The target is the uncharacterized 12.7 kDa protein in the trpE 5' region of Spirochaeta aurantia.

Target sequence: MATDASYAAFVVDQAGPRLRVRVGRMFGEYALYVDEKVVGFLCDNRTLLKPTDAGREFFENPEIGHPYPGAKDYWVADDVVEEAPRFQDLLRVTAAALPAPKPRKAKTKTPGAQP

Starting nanobody binder, numbered sequentially along its chain: DVQLVESGGGLVQAGGSLRLSCAASGFTIIDYLMYWGRQAPGKGREWVSGIIGPRATTAYASSVKGRFTISRDNAKNTLYLQMNNLKPEDTALYYCARVKVSETITLQSYWGQGTQVTVSS

Co-folded model of the target and the binder:
């Protein structure tokens, strides 16, 4: 069971250019980030989003999924992903409802491009 | 300039076959993740299939697995989708997309205008 990189790329494409969206690899699956906040996961080529009060209105009867055994309930958002404007709004309100990511404790300077 | 031009669509009866092409210019397709998506009339966009890297690792949506085959010809810089045993639910505008391969996937995709596939019963 895994998530294909091309599916993950498709999900990022549906998120559009206005949000700061990326994915990060996690043992054959992906974490989905908006503004560096984990808003959900891509698992088994499905999109699972963290439930929030603000996001609830995007679902009539949300299907529940789990990104790994023992995880909290997530909403399966595959139908929303297919409708890009609706998906983008859902991502925006979900990220707004989540706490800001913690700053890094120790900053290591990654060697950058030389002038 | 980056361009992706899809072709090979058309009208076909159920059970039939079509081969779609996606001619790429302005970049070398082996260096990128390439995928096919589709959009049925009045519906959202669906991921169909992808191919990545020098090893040509392929992937398929469950709805097309066993019927569709993605491939590429690196010398012609062209992506293909062989579609067999077509069904009316495969009716859609098919488009190809290019995504830069990186440690993280970010929004830098280019996609073409698409080619129409219509499957009659």
């Amino acid at each position: 069971m895994a998530t294909d990189a091309s599916y993950a790329a498709f999900v990022v494409d549906q998120a559009g250019p206005r949000l700061r969206v990326r994915v990060g690899r996690m043992f054959g699956e992906y974490a989905l980030y908006v503004d560096e906040k984990v808003v959900g996961f891509l698992c088994d080529n499905r999109t699972l989003l963290k439930p929030t009060d603000a996001g609830r209105e995007f679902f009539e009867n949300p299907e529940i999924g789990h990104p790994y055994p023992g995880a909290k309930d997530y909403w399966v958002a595959d139908d929303v992903v297919e409708e890009a404007p609706r998906f983008q709004d859902l991502l925006r309100v979900t990220a707004a409802a989540l706490p800001a990511p913690k700053p890094r404790k120790a900053k290591t300077k990654t060697p950058g491009a030389q002038p | 300039d980056v361009q992706l031009v899809e072709s090979g669509g058309g009208l076909v009866q159920a059970g039939g076959s079509l081969r779609l092409s996606c001619a790429a210019s302005g970049f070398t397709i082996i260096d990128y993740l390439m995928y096919w998506g589709r959009q049925a009339p009045g519906k959202g966009r669906e991921w169909v299939s992808g191919i990545i890297g020098p090893r040509a690792t392929t992937a398929y949506a469950s709805s097309v697995k066993g019927r569709f085959t993605i491939s590429r010809d690196n010398a012609k810089n062209t992506l293909y989708l062989q579609m067999n045993n077509l069904k009316p639910e495969d009716t859609a505008l098919y488009y190809c997309a290019r995504v830069k391969v990186s440690e993280t996937i970010t929004l830098q995709s280019y996609w073409g205008q698409g080619t129409q596939v219509t499957v009659s019963s």

All structures and changes in binding described here come from computer predictions, and none has been measured.

## Trial 1: Moving a branch

What happens if L107I rearranges one side chain in the binder's CDR3 loop? Predicted affinity stays about the same, and leucine is kept. Leu107 lies against target Val12, Asp13, Gly16 and Pro17. In a shifted pose, Ile107 meets target Ala9 and Val12 and forms a backbone hydrogen bond with Ala113. Binder Glu103 gains a salt bridge to target Lys107 while binder Tyr35 loses some packing, so the gains and losses may cancel.

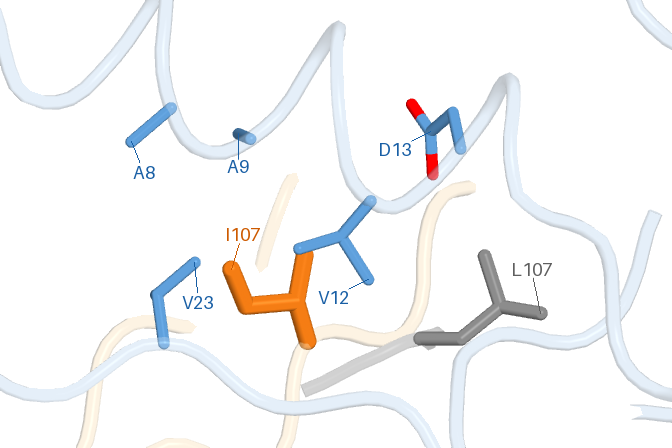
L107I near target Ala9, Val12 and Asp13, with the old binder laid onto the new pose, the old side chain gray, the new one orange and target residues blue. Each close-up shows one of several predicted models, with close polar atoms joined by dashes; a bond that most other predictions lack is treated as absent in the text.

## Trial 2: Threonine and arginine

How does the binder fare with L33T/S109R? The pair is expected to hurt. In CDR1, Leu33 covers target Ala5, Ser6 and Ala9, whereas the shorter threonine reaches only Ser6. Binder Ser109 hydrogen-bonds to target Asp13, but arginine finds no lasting partner despite its complementary charge. Either loss could be responsible.

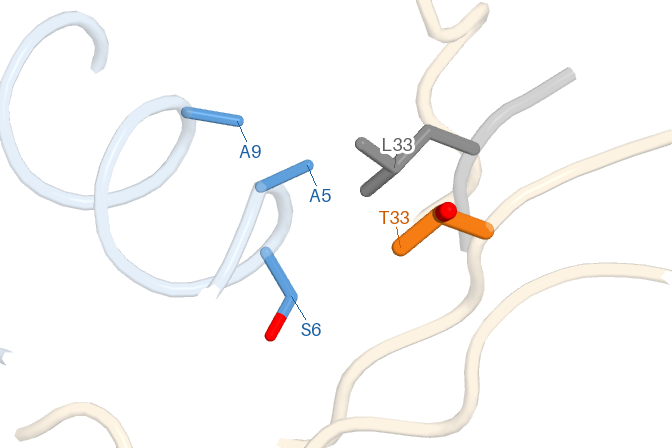
L33T beside target Ala5, Ser6 and Ala9.

## Trial 3: A hydroxyl on a ring

Can tyrosine stand in for serine, as in S109Y? Computed binding goes down sharply. The variant cannot be placed reliably on the target, so its contacts are unknown. Tyrosine carries its hydroxyl much farther out, and together with the arginine result this suggests that the bond to target Asp13 suits a small side chain.

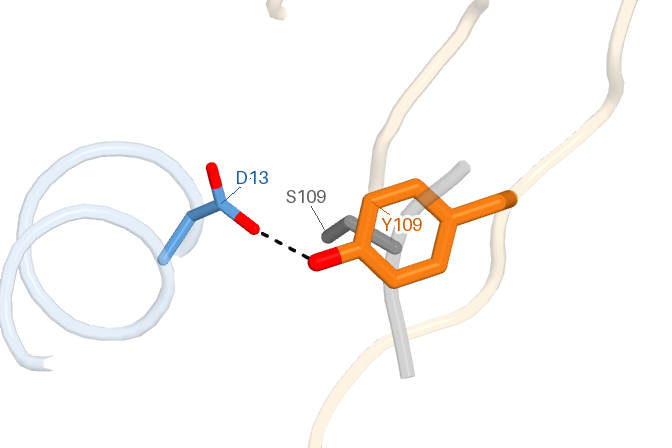
S109Y with target Asp13.

## Trial 4: Larger residues in two loops

What does G50Y/A59T/V99I/T104W do across CDR2 and CDR3? It is predicted to destabilize the complex severely. The original binder residues sit by target Ser6, Asp4, Ala9 and Arg22, respectively, with Gly50 making only a glancing contact. Every replacement is larger, and no dependable pose emerges. Crowding is plausible, but no single mutation can be blamed.

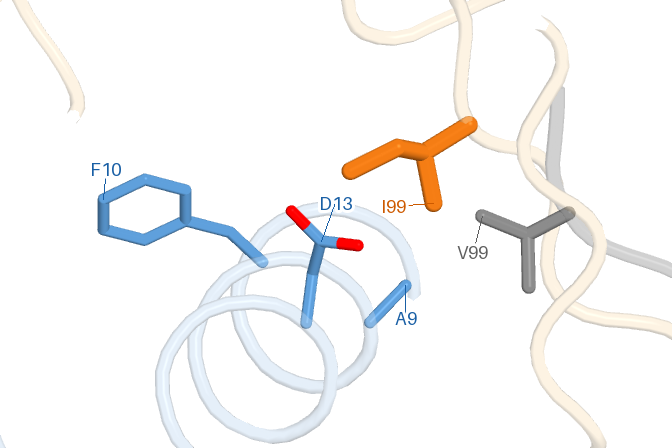
V99I near target Ala9, Phe10 and Asp13.

## Trial 5: Glycine and glutamine

Where does Y35G/L107Q leave the design? It ranks far worse. Binder Tyr35 rests on target Ala9, Phe10 and Asp13 and hydrogen-bonds to that aspartate, and glycine has no side chain for either job. Glutamine also makes the binder's contact with target Val12 more polar, at least in principle. The new arrangement is uncertain, and the two effects cannot be separated.

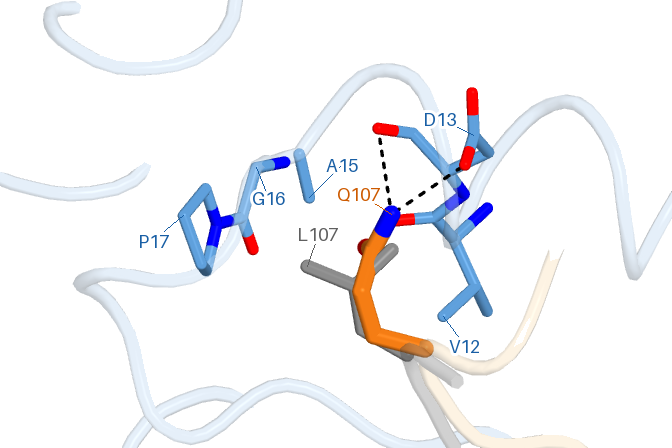
L107Q with target Val12, Asp13, Gly16 and Pro17.

## Trial 6: An isomer at 105

Does it matter if I105L keeps the same atoms in a different shape? Predicted affinity decreases steeply. Binder Ile105 nestles among target Ala5, Ala8, Ala9 and Val23, while the leucine variant has no convincing pose. Both residues are hydrophobic, so shape probably matters. Isoleucine branches next to the backbone, which may favor an extended chain beside the target strand carrying Val23.

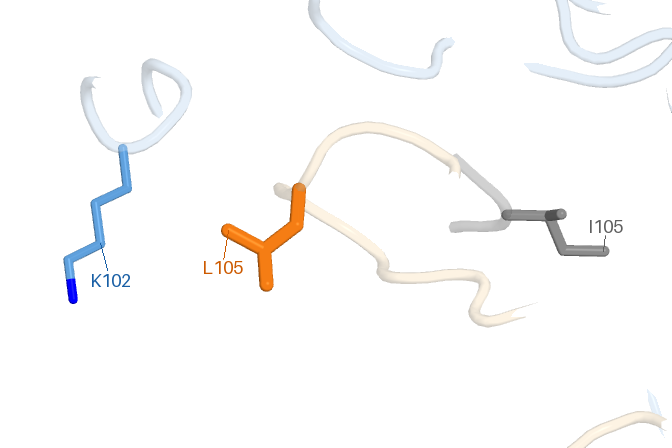
I105L with target Lys102, the old binder superimposed on the new pose.

## Trial 7: Mixed chemistry

What follows from G50H/T104R/I105V/L107N? This set is expected to hurt badly, and its binding geometry is unresolved. Valine shortens the binder side chain that meets target Val23, asparagine replaces a hydrophobic partner of target Val12, and arginine brings positive charge to a position facing target Arg22. Any of these could contribute, as could histidine's bulk near target Ser6.

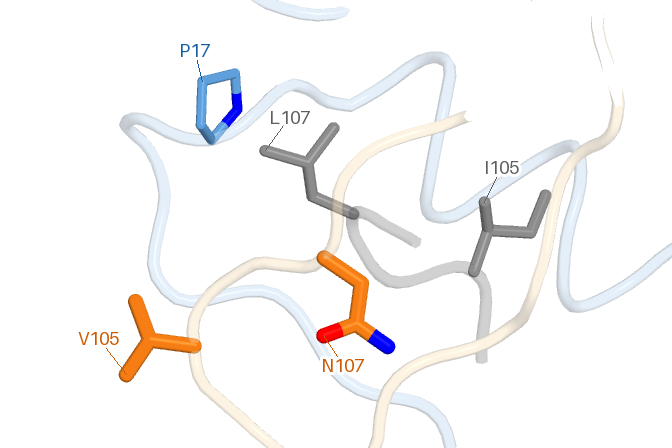
I105V/L107N with target Pro17, the old binder overlaid on the new pose.

## Trial 8: Rings and longer chains

How does the complex respond to G50L/A59K/V99F/I105Y? Computed binding goes far down. Binder Val99 and Ile105 both pack on target Ala9, and aromatic rings may be hard to fit there together. The CDR2 mutations add further volume near target Ser6 and Asp4. With no trustworthy pose, this explanation remains a guess.

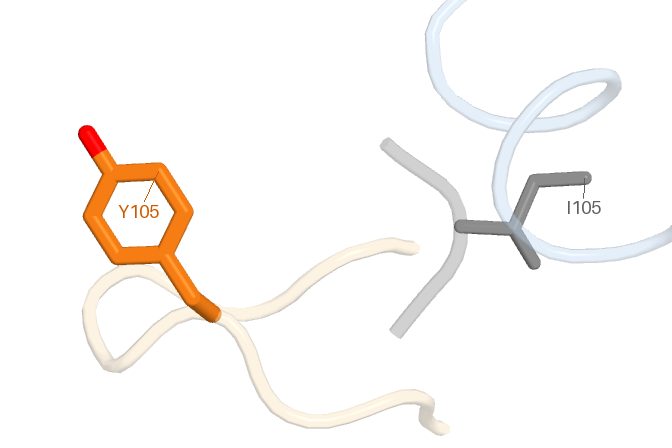
I105Y, with the old binder laid onto the new pose.

## Trial 9: Aromatics in CDR1 and CDR3

And what of L33F/T104F/T106S/L107W? The design ranks much worse and has no reliable placement. Rings replace both binder leucines that lie along the target helix, as well as the threonine against target Arg22. Binder Thr106 only grazes the target beforehand, so the added bulk seems a likelier cause than the serine, though neither is isolated.

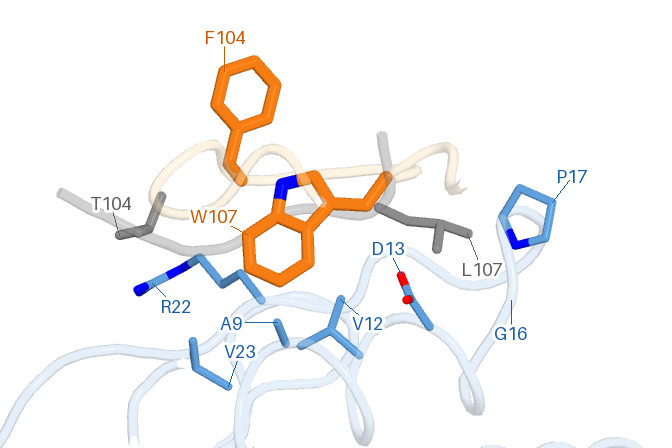
T104F/L107W among target Val12, Asp13, Pro17 and Arg22.

## Trial 10: Methionine at 99

What does a longer, flexible chain bring in V99M? Computed binding is essentially unchanged, so the starting sequence remains the best design so far. Like valine, Met99 packs on target Ala9. Binder Gln108 gains hydrogen bonds to the backbone of target Val12 and Gly16, while binder Leu107 lets go of Val12 and Asp13, in what looks like an even trade.

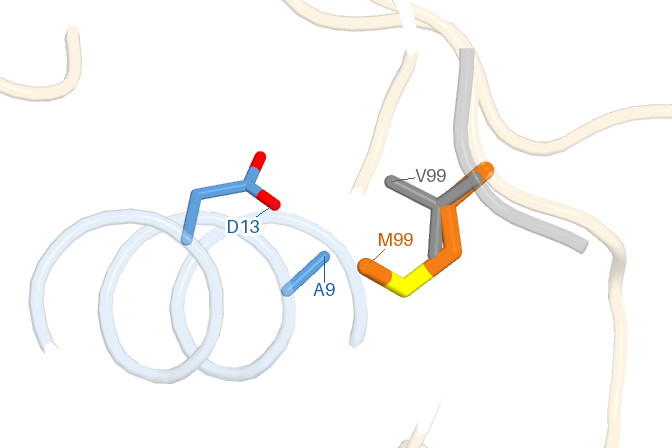
V99M beside target Ala9 and Asp13.

## Trial 11: Tyrosine at 33

Which way does L33Y move the prediction? It is predicted to destabilize the complex. Tyrosine keeps leucine's contact with target Ala5 but loses Ser6 and Ala9, and binder Tyr35 and Ile105 also give up some packing on the helix. Considered alongside the earlier threonine, this suggests that a medium-sized aliphatic residue best matches these small target side chains.

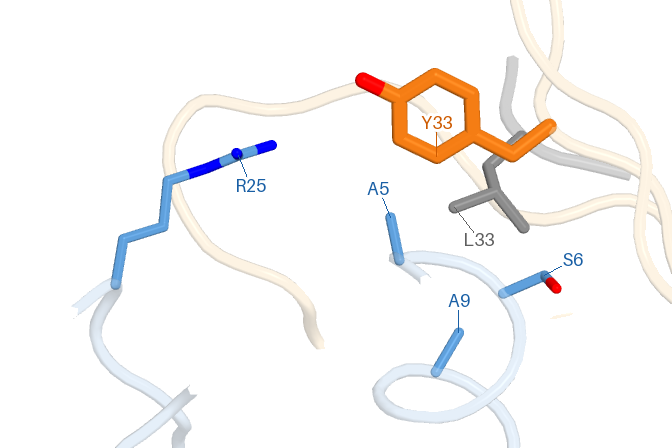
L33Y with target Ala5, Ser6, Ala9 and Arg25.

## Trial 12: One larger, one smaller

What is the net effect of T104Y/L107V? Predicted affinity increases, and this becomes the best design so far. Binder Tyr104 only brushes target Arg22, where threonine packed against it. Val107 keeps target Val12 but gives up Asp13, Gly16 and Pro17. These reduced contacts do not explain the gain, and neither mutation can take the credit alone.

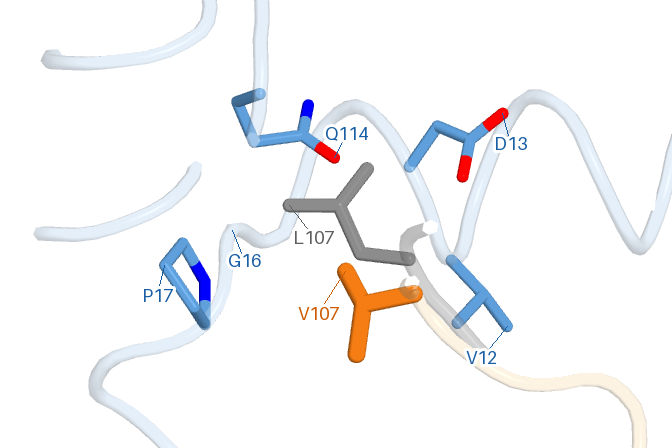
L107V near target Val12, Asp13, Gly16 and Pro17.

## Trial 13: Methyl to hydroxyl

On this new background, what does V107T change? The design ranks about level, and valine stays. Thr107 has no steady hold on target Val12 or its neighbors, but the pose shifts and binder Ile105 gains a backbone hydrogen bond with target Val23. Hydrophobic packing from position 107 therefore appears replaceable.

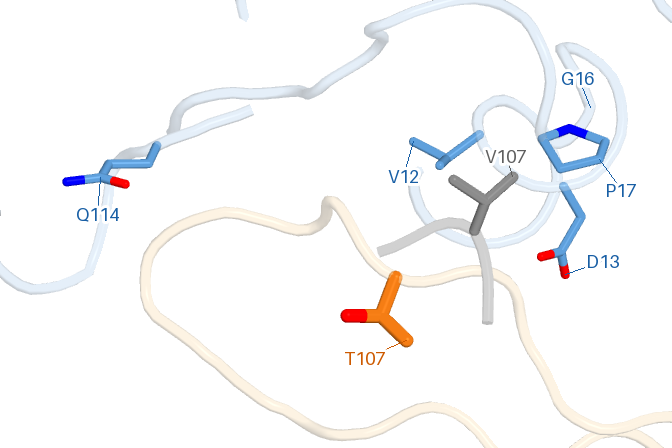
V107T with target Val12, Asp13, Gly16 and Pro17.

## Trial 14: A shorter amide

Does removing one methylene with Q108N make a difference? It is predicted to stabilize the complex and is carried forward with T104Y/L107V. Neither amide touches the target consistently here. Elsewhere, binder Ile105 gains the backbone bond to target Val23, and binder Thr106 settles against target Arg22. The effect may act through loop shape, although the same contacts appear with V107T without a net benefit.

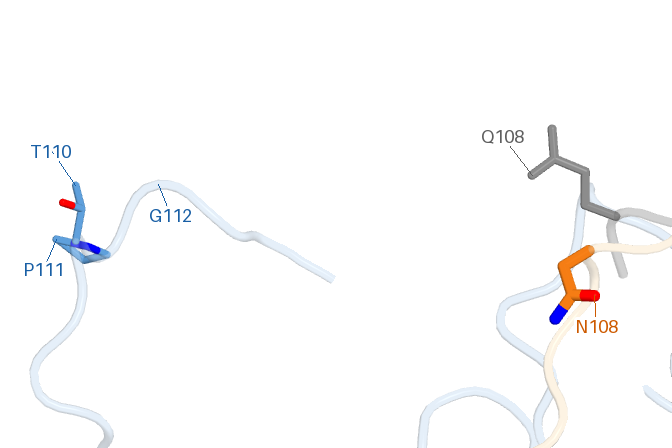
Q108N near target Thr110, Pro111 and Gly112.

## Trial 15: A hydroxyl and an acid

What happens when V99T/Y104D makes CDR3 more polar? Predicted affinity holds roughly steady, and the pair is not kept. Binder Asp104 replaces tyrosine's packing on target Arg22 with a salt bridge and touches target Pro111. However, binder Thr99 scarcely reaches target Ala9, and binder Val107 loses its packing. Those losses, or the cost of stripping water from the charges, may offset the new attraction.

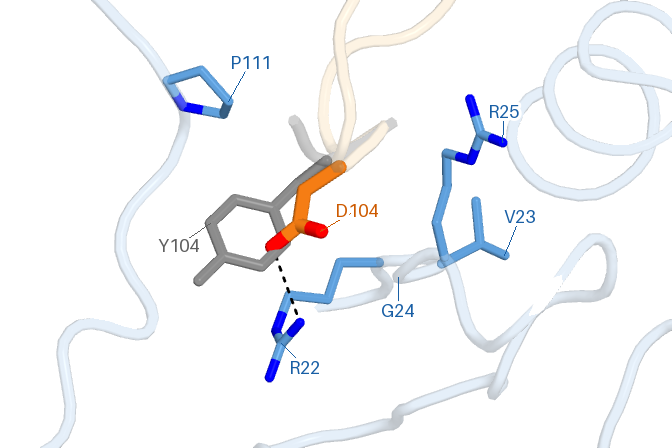
Y104D with target Arg22, Val23, Arg25 and Pro111.

## Trial 16: Along CDR3

How does V99T/Y104T/V107E/N108Q, which restores two starting residues, compare? It ranks slightly better and becomes the best design so far. Binder Thr99 and Thr104 maintain the packing on target Ala9 and Arg22. Glu107 only skims the target, giving up valine's packing on Val12, Gly16 and Pro17. Binder Gln108 now hydrogen-bonds to the backbone of target Val12 and lies against Asp13, Gly16 and Pro17, while binder Glu103 gains a backbone bond with target Arg25. The handover from position 107 to 108 may help, but no mutation is tested separately here.

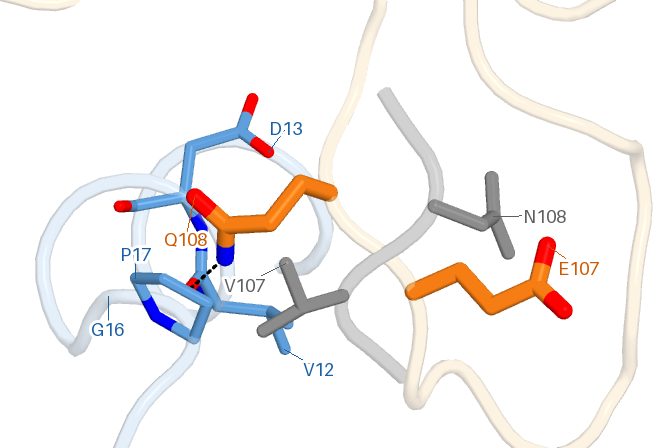
V107E/N108Q beside target Val12, Asp13, Gly16 and Pro17.

## Trial 17: Arginine and tryptophan

What comes of Y35R/I105W? Computed binding goes down heavily. Binder Arg35 forms a salt bridge with target Asp13 but lacks tyrosine's contact with Phe10. Binder Trp105 keeps the backbone bond to target Val23, yet trades Ala9 and Val12 for Ala5 and Tyr30. Binder Leu33 and Arg45 lose helix contacts too, suggesting that a salt bridge cannot make up for disturbed packing.

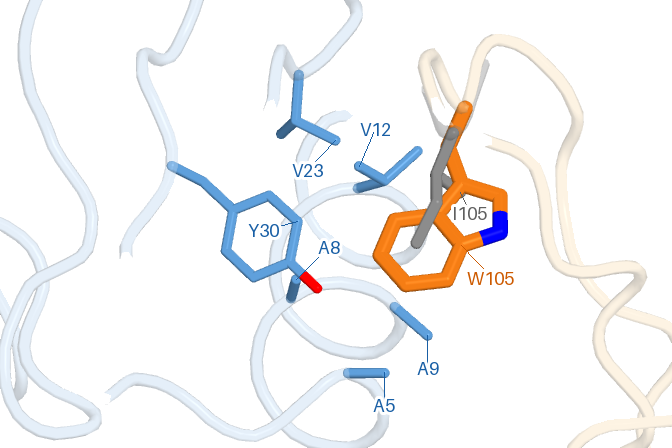
I105W among target Ala5, Ala8, Ala9, Val12, Val23 and Tyr30.

## What the predictions favor

The best design overall comes from trial 16. It ranks far better than the start, although the reversions at positions 104 and 108 leave V99T/L107E as the only difference.

Final sequence: DVQLVESGGGLVQAGGSLRLSCAASGFTIIDYLMYWGRQAPGKGREWVSGIIGPRATTAYASSVKGRFTISRDNAKNTLYLQMNNLKPEDTALYYCARTKVSETITEQSYWGQGTQVTVSS

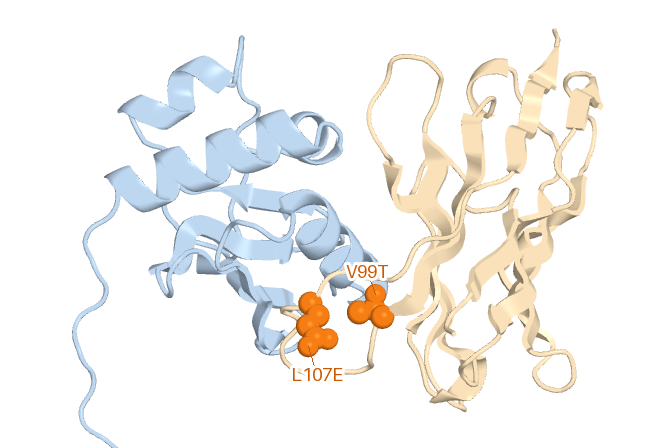
The whole final complex, with the target pale blue, the binder pale orange and the V99T/L107E side chains as orange spheres.

The predictions favor a close fit along the target helix from Ala5 to Gln14. On the binder, that means a medium aliphatic Leu33, an aromatic Tyr35 that also hydrogen-bonds to target Asp13, and a small polar Ser109 bonding to the same aspartate. The binder's framework contributes through Arg45 and Trp47 on target Phe10 and Trp111 on Asp13, though no trial varies these residues.

Binder Ile105 links that helix to the neighboring target strand, and even leucine is predicted to be a poor substitute. Its backbone pairs with target Val23, as that of binder Glu103 does with Arg25, while binder Thr104 and Thr106 rest on target Arg22. Binder positions 99, 104, 107 and 108 offer more freedom and accept polar residues, with the preferred combination placing Thr99 on target Ala9 and Gln108 at the end of the helix.

The predictions argue against reshaping Ile105, placing bulky residues at binder positions 33 or 109, and enlarging several interface residues at once. Replacing Tyr35 also looks risky, though it is tested only in combination. They favor preserving the helix packing and its hydrogen bonds over exchanging them for a new salt bridge.